Target, a glycosyl transferase: MEQQMAPLNRPWSFFEAHTALMNPRLRFDPDSVRRTYGRDLTPGQVALWSSHYTVIAEFAETSASGHLLVMEDDLMLDPAFPLDELIGWCKGEDIHYMRLYGMYHRDAEQLSYFYDRAILRYHSSPSGTQAYLLSKEGARRIAETCRQVDTAWDLALDEFWKTGLPLYSVYPFPALERFSPSSVPINDIAPLDRADRIGFVKTRVVKKLCKIAENRRLRRRDRAMQARDQGFRQVGP

Starting binder, a 77-residue minibinder: SFYFNLNEAANEDIDEVLRRLEEEYYELVREYRQLEKEAEDADEEEREKLEEELLRLKFEINYVLQAYWWFKLRRRR

A model of the two together, with the target as the first chain:
């Protein structure tokens, strides 16, 4: 399984996917995971975590400047999408993690406009980690906070109260699956609104409280971003 | 080549926006299917051009679909 690290018009490389837990910085305790989630992780889930973590941790340690685009090999990024402008936007807003894809509709706050799209912040896990941008600081936060392999990778990235990385996203998504259907009735392609995510654990109440607290803390930053956009539009065209 | 801006539509009547987006979705899907048929019979040079246009249409269809569901889900909430 290969991962793409850059957009079409920029330097990119394929990362050779891990087949197991292959990064010595990672810890995996199957008994602890069973207690927390009531299930075992599959070998594929552990390998996926190992692959994403390794790519991100290596980027965090390089002397190279810039941003990291992580994209799975079955996705396409819209070549007309203004990716460089999005990176500049993220720098200006001190945003270190930006999603370009998602699987589920979840509650989100619209924070700003971006060309013909919006910038959102999700209040809860949308899942779908197939395409995202990280700054060096974002990569460092992941390298420090995601050492314990204890859930699926997309769920770990969605735990913004642990990573310190709010779930910002561009919407509509500029990335799509290469083989997605394009010829069905529009109401048959409803995004999943409520999905049963696997992970029933004794600590679910604690996680919910942490999620609520962090969303409350982020509200001030959300309002500041909204006010900057609204004030600009109020001044004129 | 259809122009729709999610942010400009935010202050319009949601039912009108949804109707417009649904109409546009089916128009784009029809165009996509027509170009697919043309690509099946095209030579290699023409097919490369048609495949570039098919890709552009796929992204336009995806945008319209996501905009449709954005407004549809917000209307119900």
């Amino acid at each position: 399984m290969e991962q793409q690290m850059a957009p079409l018009n920029r330097p990119w490389s394929f990362f050779e996917a891990h087949t197991a837990l292959m990064n010595p910085r990672l810890r995996f305790d199957p008994d602890s995971v069973r207690r927390t989630y009531g299930r075992d992780l599959t070998p594929g889930q552990v390998a996926l975590w190992s692959s994403h973590y390794t790519v991100i941790a290596e980027f965090a340690e390089t002397s190279a400047s810039g941003h990291l685009l992580v994209m799975e090999d079955d996705l396409m990024l819209d070549p007309a999408f203004p990716l460089d402008e999005l990176i500049g936007w993220c720098k200006g807003e001190d945003i270190h993690y930006m999603r370009l894809y998602g699987m589920y509709h979840r509650d989100a706050e619209q924070l700003s406009y971006f060309y013909d799209r919006a910038i959102l912040r999700y209040h809860s896990s949308p899942s779908g980690t197939q395409a995202y941008l990280l700054s060096k600081e974002g990569a460092r936060r992941i390298a420090e906070t995601c050492r314990q392999v204890d859930t699926a990778w997309d769920l770990a990235l969605d735990e913004f109260w642990k990573t310190g990385l709010p779930l910002y996203s561009v919407y509509p998504f500029p990335a799509l699956e290469r083989f997605s259907p394009s010829s069905v009735p529009i109401n048959d392609i409803a995004p999943l609104d409520r999905a049963d995510r696997i992970g029933f654990v004794k600590t679910r109440v604690v996680k919910k409280l942490c999620k609520i607290a962090e969303n409350r803390r982020l509200r001030r930053r959300d309002r500041a971003m909204q006010a900057r956009d609204q004030g600009f539009r109020q001044v004129g065209p | 080549s259809f122009y729709f801006n999610l942010n400009e539509a935010a202050n319009e009547d949601i039912d009108e926006v949804l109707r417009r987006l649904e109409e546009e979705y089916y128009e784009l899907v029809r165009e996509y299917r027509q170009l697919e048929k043309e690509a099946e019979d095209a030579d290699e040079e023409e097919r490369e051009k048609l495949e570039e246009e098919l890709l552009r249409l796929k992204f336009e269809i995806n945008y319209v679909l996501q905009a449709y569901w954005w407004f549809k889900l917000r209307r119900r909430r």

The site on the target is made largely of loops, with a few strand and helix residues among them. Helix 3 of the binder runs across it, from target M76 and P79, past Y171, P172, F173 and L176, to H105 and P191. Binder helix 2 lies against the target segment from S182 to I186, and the binder's N-terminal loop and the start of helix 1 meet target Y113 to R117. All structures here are modeled, and every effect on binding is a prediction drawn from them, not a measurement. Each mutant is compared with the parent sequence, meaning the best design up to that point.

The first mutation is N7E, in binder helix 1, where the asparagine rests on target Y113 and hydrogen bonds to the backbone of Y115 and R117. Against the target, the N7E mutant is predicted to perform better than the parent sequence. The glutamate gives up those hydrogen bonds but stays on Y113 and forms a salt bridge with target R233. Neighboring binder L6 gains contact with Y113 and P172, while binder K58 leaves L176. The longer, negatively charged side chain probably helps by reaching a positive partner that asparagine does not engage. N7E is carried forward.

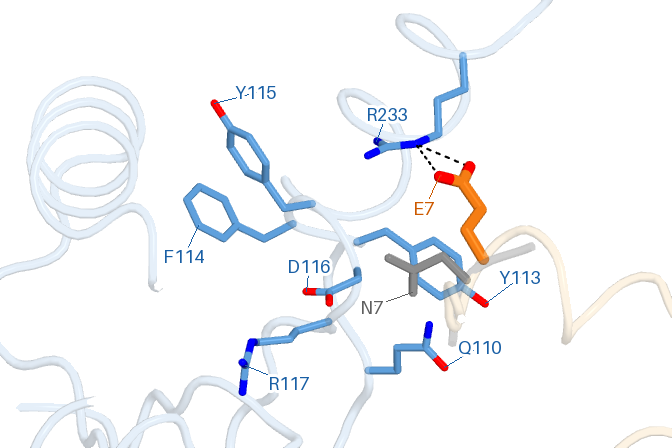
N7E with target Y113, Y115, R117 and R233, showing the old side chain in gray, the new one in orange and the target's residues in blue. These views use one predicted model apiece and draw its polar contacts as dashes; only those that persist from model to model count as bonds in the text.

L6F alters the adjacent helix 1 position. The leucine sits among target Y113, D116, R117 and P172, and its backbone hydrogen bonds to that of D116. The prediction for L6F is weaker binding. Phenylalanine keeps Y113 and P172 but loses D116 and R117, including the backbone bond, and binder N5 also comes away from D116. New contacts from binder Y3 to target G236 and P237, and the return of K58 to L176, do not compensate. The rigid ring may be too large to let the two backbones approach. L6 stays.

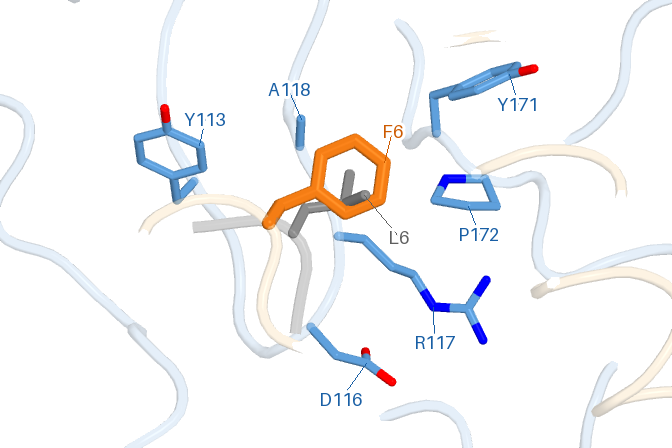
L6F with target Y113, D116, R117 and P172.

N62I replaces a helix 3 asparagine that lies against target L176. In the model, this mutation disfavors binding. Isoleucine still touches L176, and binder Y25 and V29 pick up target I189 and P181, so the contacts do not explain the loss. A hydrophobic neighbor on the target is evidently no guarantee that a hydrophobic replacement will help. N62 is retained.

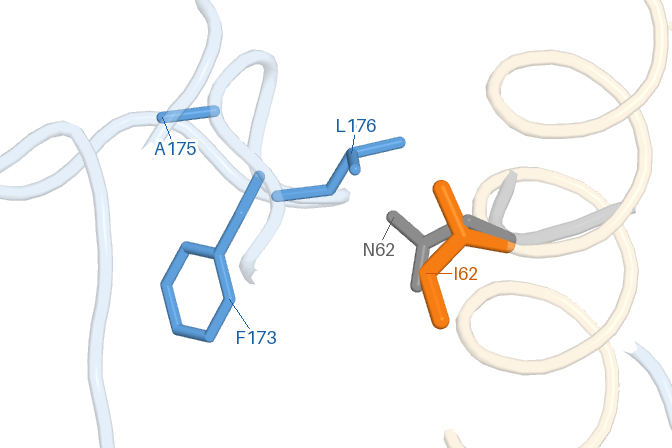
N62I with target F173, A175 and L176.

The next mutation, Y63H, is also in helix 3. The tyrosine contacts target D116, R117 and P172 and hydrogen bonds to the backbone of D116. Modeling places Y63H above the parent sequence. Histidine keeps the same neighbors without that hydrogen bond, and new bonds appear elsewhere, from binder Y3 to target D78 and from binder R33 to the side chain of target S183. A smaller ring may fill this spot adequately while letting the rest of the binder settle more closely. Y63H joins N7E in the parent sequence.

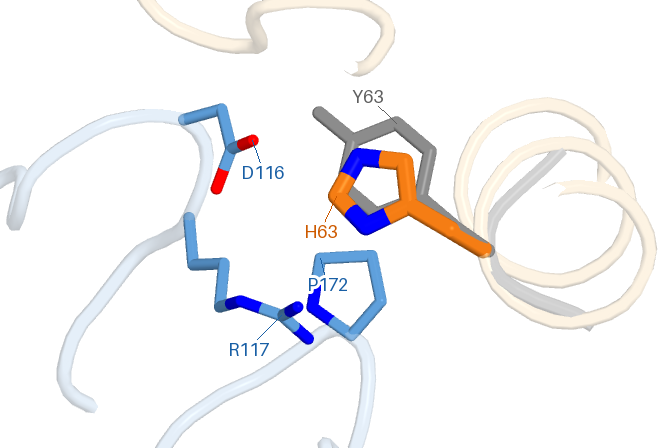
Y63H with target D116, R117 and P172.

A67M lengthens a helix 3 residue that only grazes target P172. The mutant is predicted to bind less well than the parent sequence. Methionine makes no more of P172 than alanine does, and the surrounding contacts rearrange. Binder L6 trades P172 for A118, binder W70 loses A118, and binder R74 loses its hydrogen bond to target Q110. The added bulk seems to disturb its neighbors without finding a place of its own, and A67 is kept.

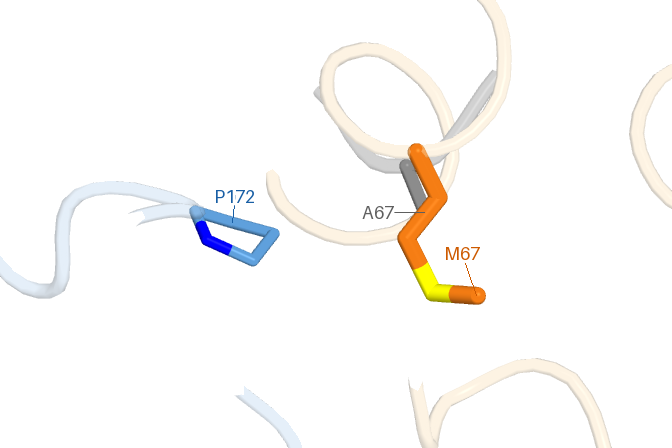
A67M with target P172.

W69I removes a large ring from helix 3. The tryptophan lies on target N187, I189, A190 and P191 and hydrogen bonds to the backbone of I186 and I189. For W69I, the expectation is essentially unchanged binding. Isoleucine touches H105 and I189 and makes neither hydrogen bond, while binder Y26 leaves P185 and binder K72 loses its bond to N187. That so much can go at no evident cost suggests that a sizable hydrophobic side chain supplies much of what this position needs. With no gain, the parent sequence keeps W69.

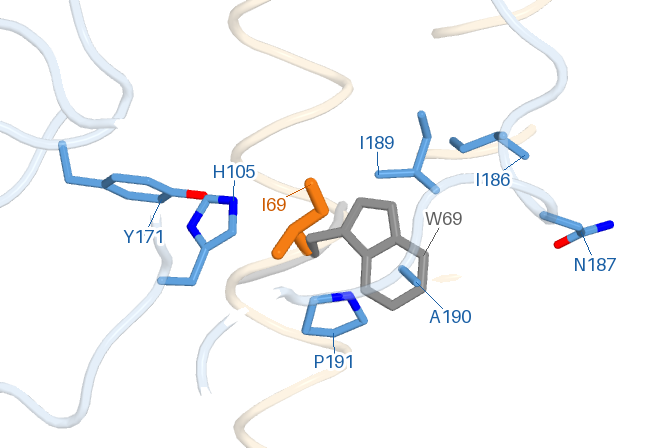
W69I with target H105, I186, N187, I189, A190 and P191.

Q66E falls in the middle of the helix 3 contact face. The glutamine lies along target Y171, P172 and F173, bonding to Y171 through its own backbone and to the backbone of F173 through its side chain. The mutation strongly disfavors binding in the prediction, and no reliable bound arrangement emerges. Glutamate has nearly the same shape but cannot donate a hydrogen bond from its side chain. It probably forfeits the link to F173 while placing a charge against a largely nonpolar surface. The mutation is discarded.

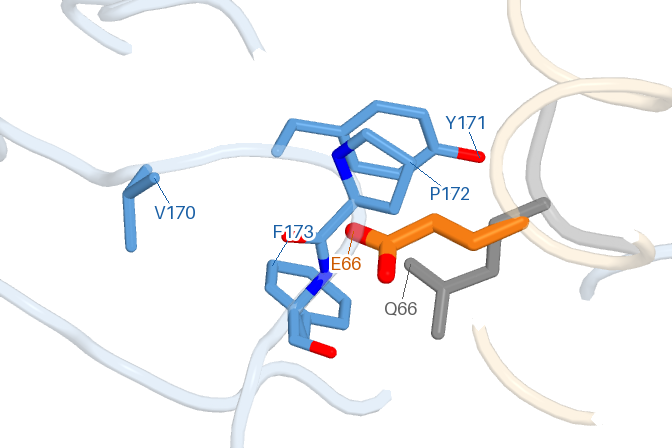
Q66E, laid onto the pose of the parent sequence, with target Y171, P172 and F173.

L6Y returns to the helix 1 leucine, which in the current parent sequence contacts target Y113, R117 and P172 and pairs its backbone with D116. The computation puts L6Y far below the parent sequence. The mutant cannot be placed on the target with confidence, so its contacts offer no firm explanation. Taken with L6F, the result suggests that an aromatic ring fits poorly here and that the added hydroxyl worsens the fit. Leucine again remains.

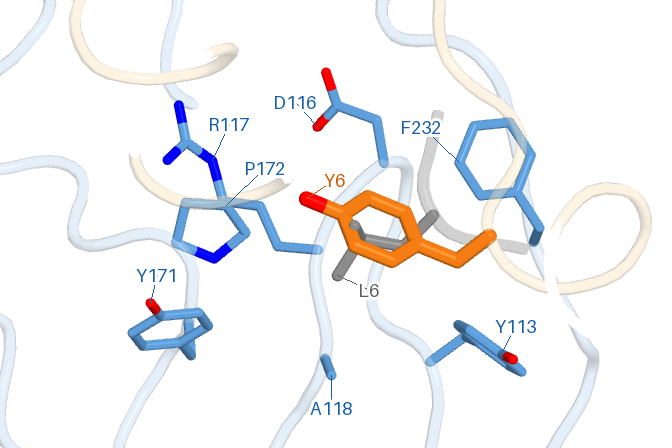
L6Y with target Y113, D116, R117 and P172.

Q66K puts a positive charge in place of the glutamine that lies on target Y171, P172 and F173 and bonds to the F173 backbone. Against the target, this mutant is expected to perform far worse than the parent sequence. The model again finds no dependable binding mode. Lysine can donate hydrogen bonds, but it is longer and costly to remove from water. Since neither charge is tolerated, the position likely depends on the reach and neutral amide of glutamine, which is retained.

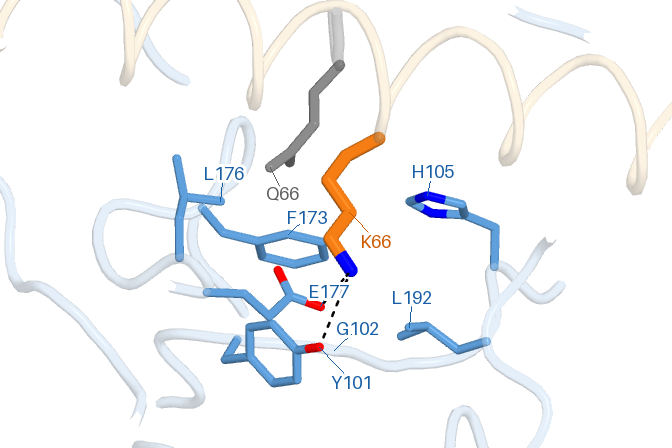
Q66K with target residues including H105, F173, L176 and E177.

R33K exchanges one basic residue for another in helix 2, where the arginine touches target S183 and hydrogen bonds to it. The likely result, as modeled, is no change in binding. Lysine instead bonds to the backbone of P181 and rests against S182. This loop appears to offer alternative partners to a long, flexible donor, so one arrangement substitutes for the other. R33 stays in the parent sequence.

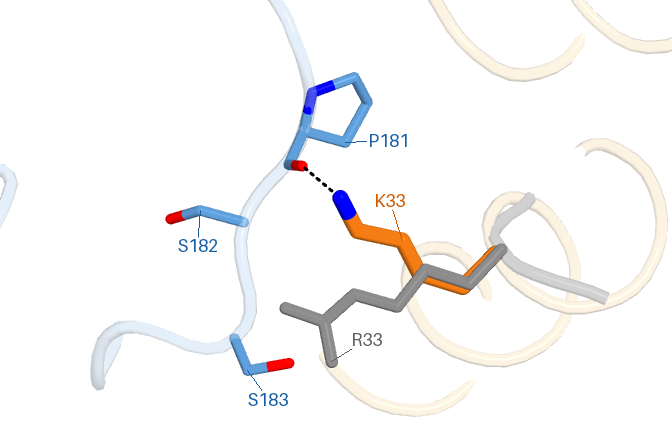
R33K with target P181, S182 and S183.

V29M lies a turn earlier in helix 2, at a valine that makes only glancing contact with target S182. Its computed influence on binding is neutral. Methionine is just as marginal against S182, and binder R33 loses its hydrogen bond to S183. Position 29 seems too peripheral for extra length to matter, and the R33 bond appears dispensable. The mutation is not carried forward.

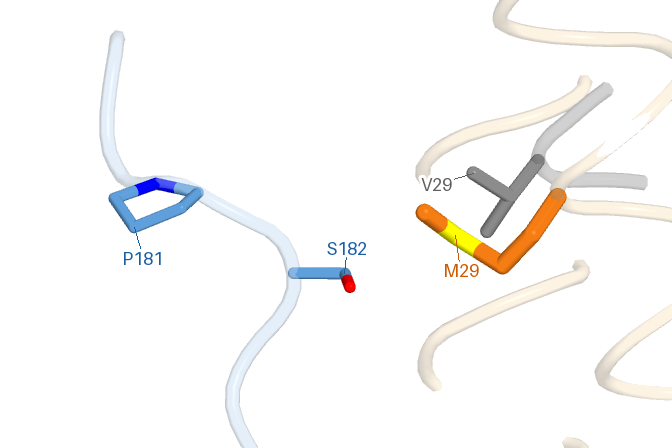
V29M with target P181 and S182.

F59I changes a helix 3 phenylalanine that spans target M76, L77, D78, P79 and L176. The prediction ranks F59I far beneath the parent sequence. Isoleucine finds no stable contact with the target, and the binder moves. Its N-terminal region also lets go, with Y3 losing target D78 and both N5 and L6 losing their links to D116. The broad ring probably acts as an anchor that a shorter, branched side chain cannot replace, even though both are hydrophobic. F59 is kept.

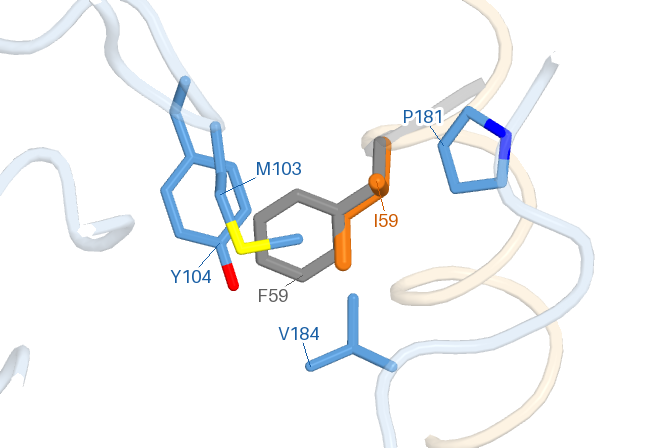
F59I, with the parent binder laid onto the mutant's pose, alongside target M103, Y104, P181 and V184.

In I61K, the residue replaced is a helix 3 isoleucine resting on target P181. The mutant is predicted to bind far more poorly than the parent sequence, and no convincing complex is obtained. Lysine would bring a charge to a nonpolar contact with the proline ring. That small contact alone hardly accounts for so large an effect, and I61 may also help hold the binder's helices together. The isoleucine remains.

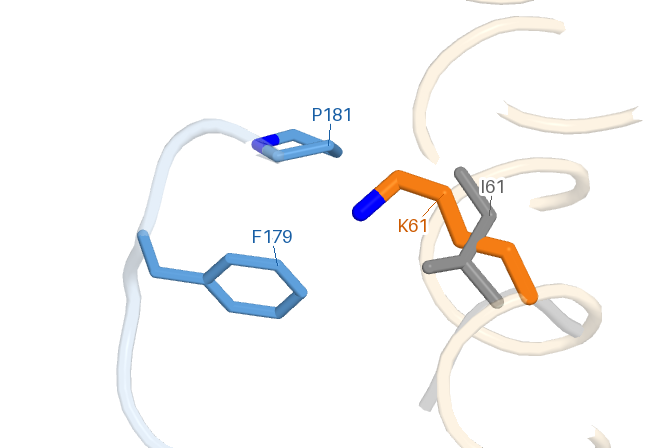
I61K, laid onto the pose of the parent sequence, with target F179 and P181.

W69S substitutes a small polar residue for the helix 3 tryptophan, which covers target N187 and I189 to P191 and bonds to the backbone of I186 and I189. Modeled binding is weaker for W69S. Serine only brushes H105 and Y171, and the binder shifts. Binder F2 gains target P82, but helix 2 loosens, with E22 and Y25 leaving I186 and Y26 leaving P185. Because isoleucine is tolerated here without the tryptophan's hydrogen bonds, the likelier cause is the loss of hydrophobic bulk. W69 is retained.

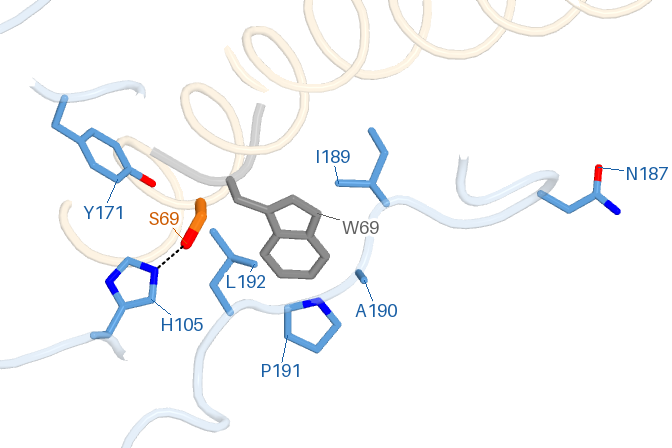
W69S with target H105, Y171, N187, I189, A190 and P191.

F4W enlarges an aromatic residue in the binder's N-terminal loop that has only slight contact with target D116. The mutation is predicted to disfavor binding. Tryptophan is no more engaged with D116, and no contact changes elsewhere, so the interface gives no clear reason for the result. The parent sequence keeps F4.

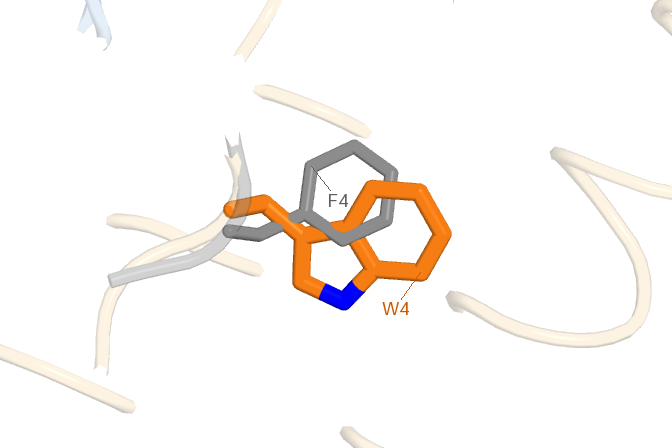
F4W, with no target residue close enough to be drawn.

Q66L places an uncharged, nonpolar side chain where glutamine contacts target Y171, P172 and F173 and bonds to the F173 backbone. Modeling sets Q66L far below the parent sequence. Leucine keeps the same neighbors and the bond from its backbone to Y171, but it cannot hydrogen bond to F173. The binder shifts, bringing W69 onto target H105 and drawing E22, Y25 and Y26 away from I186 and P185. Charge alone therefore cannot explain the sensitivity of this position. The results for glutamate, lysine and leucine all fit the idea that the glutamine amide fixes helix 3 in place, and Q66 stays.

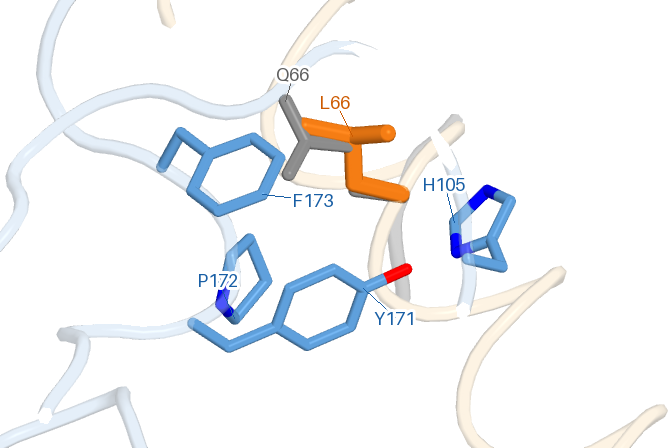
Q66L with target H105, Y171, P172 and F173.

The best design overall carries N7E and Y63H. It is predicted to bind far better than the starting binder, and its interface is modeled with confidence.

Final binder: SFYFNLEEAANEDIDEVLRRLEEEYYELVREYRQLEKEAEDADEEEREKLEEELLRLKFEINHVLQAYWWFKLRRRR

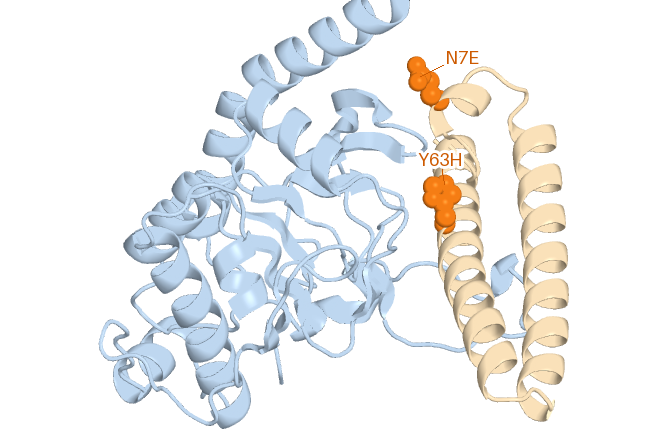
The final complex, with the target in pale blue, the binder in pale orange and the side chains changed by N7E and Y63H as orange spheres.

For this target, the predictions favor a binder anchored through helix 3. The most sensitive positions there call for a broad aromatic ring at 59 against target M76 to P79 and L176, a nonpolar residue at 61 against P181, and glutamine at 66 to bond with the F173 backbone. Position 69 needs hydrophobic bulk near target I189, which tryptophan or isoleucine can supply. Histidine is preferred to tyrosine at 63, asparagine to isoleucine at 62, and alanine to methionine at 67. In helix 1, the models favor leucine at 6, with its backbone paired to target D116, and glutamate at 7 to reach R233. Positions 29 and 33 in helix 2 accept the conservative changes tried, without predicted benefit. The changes to avoid are a charge or leucine at 66, lysine at 61, isoleucine at 59, aromatic rings at 6, serine at 69, and added bulk at 4 or 67.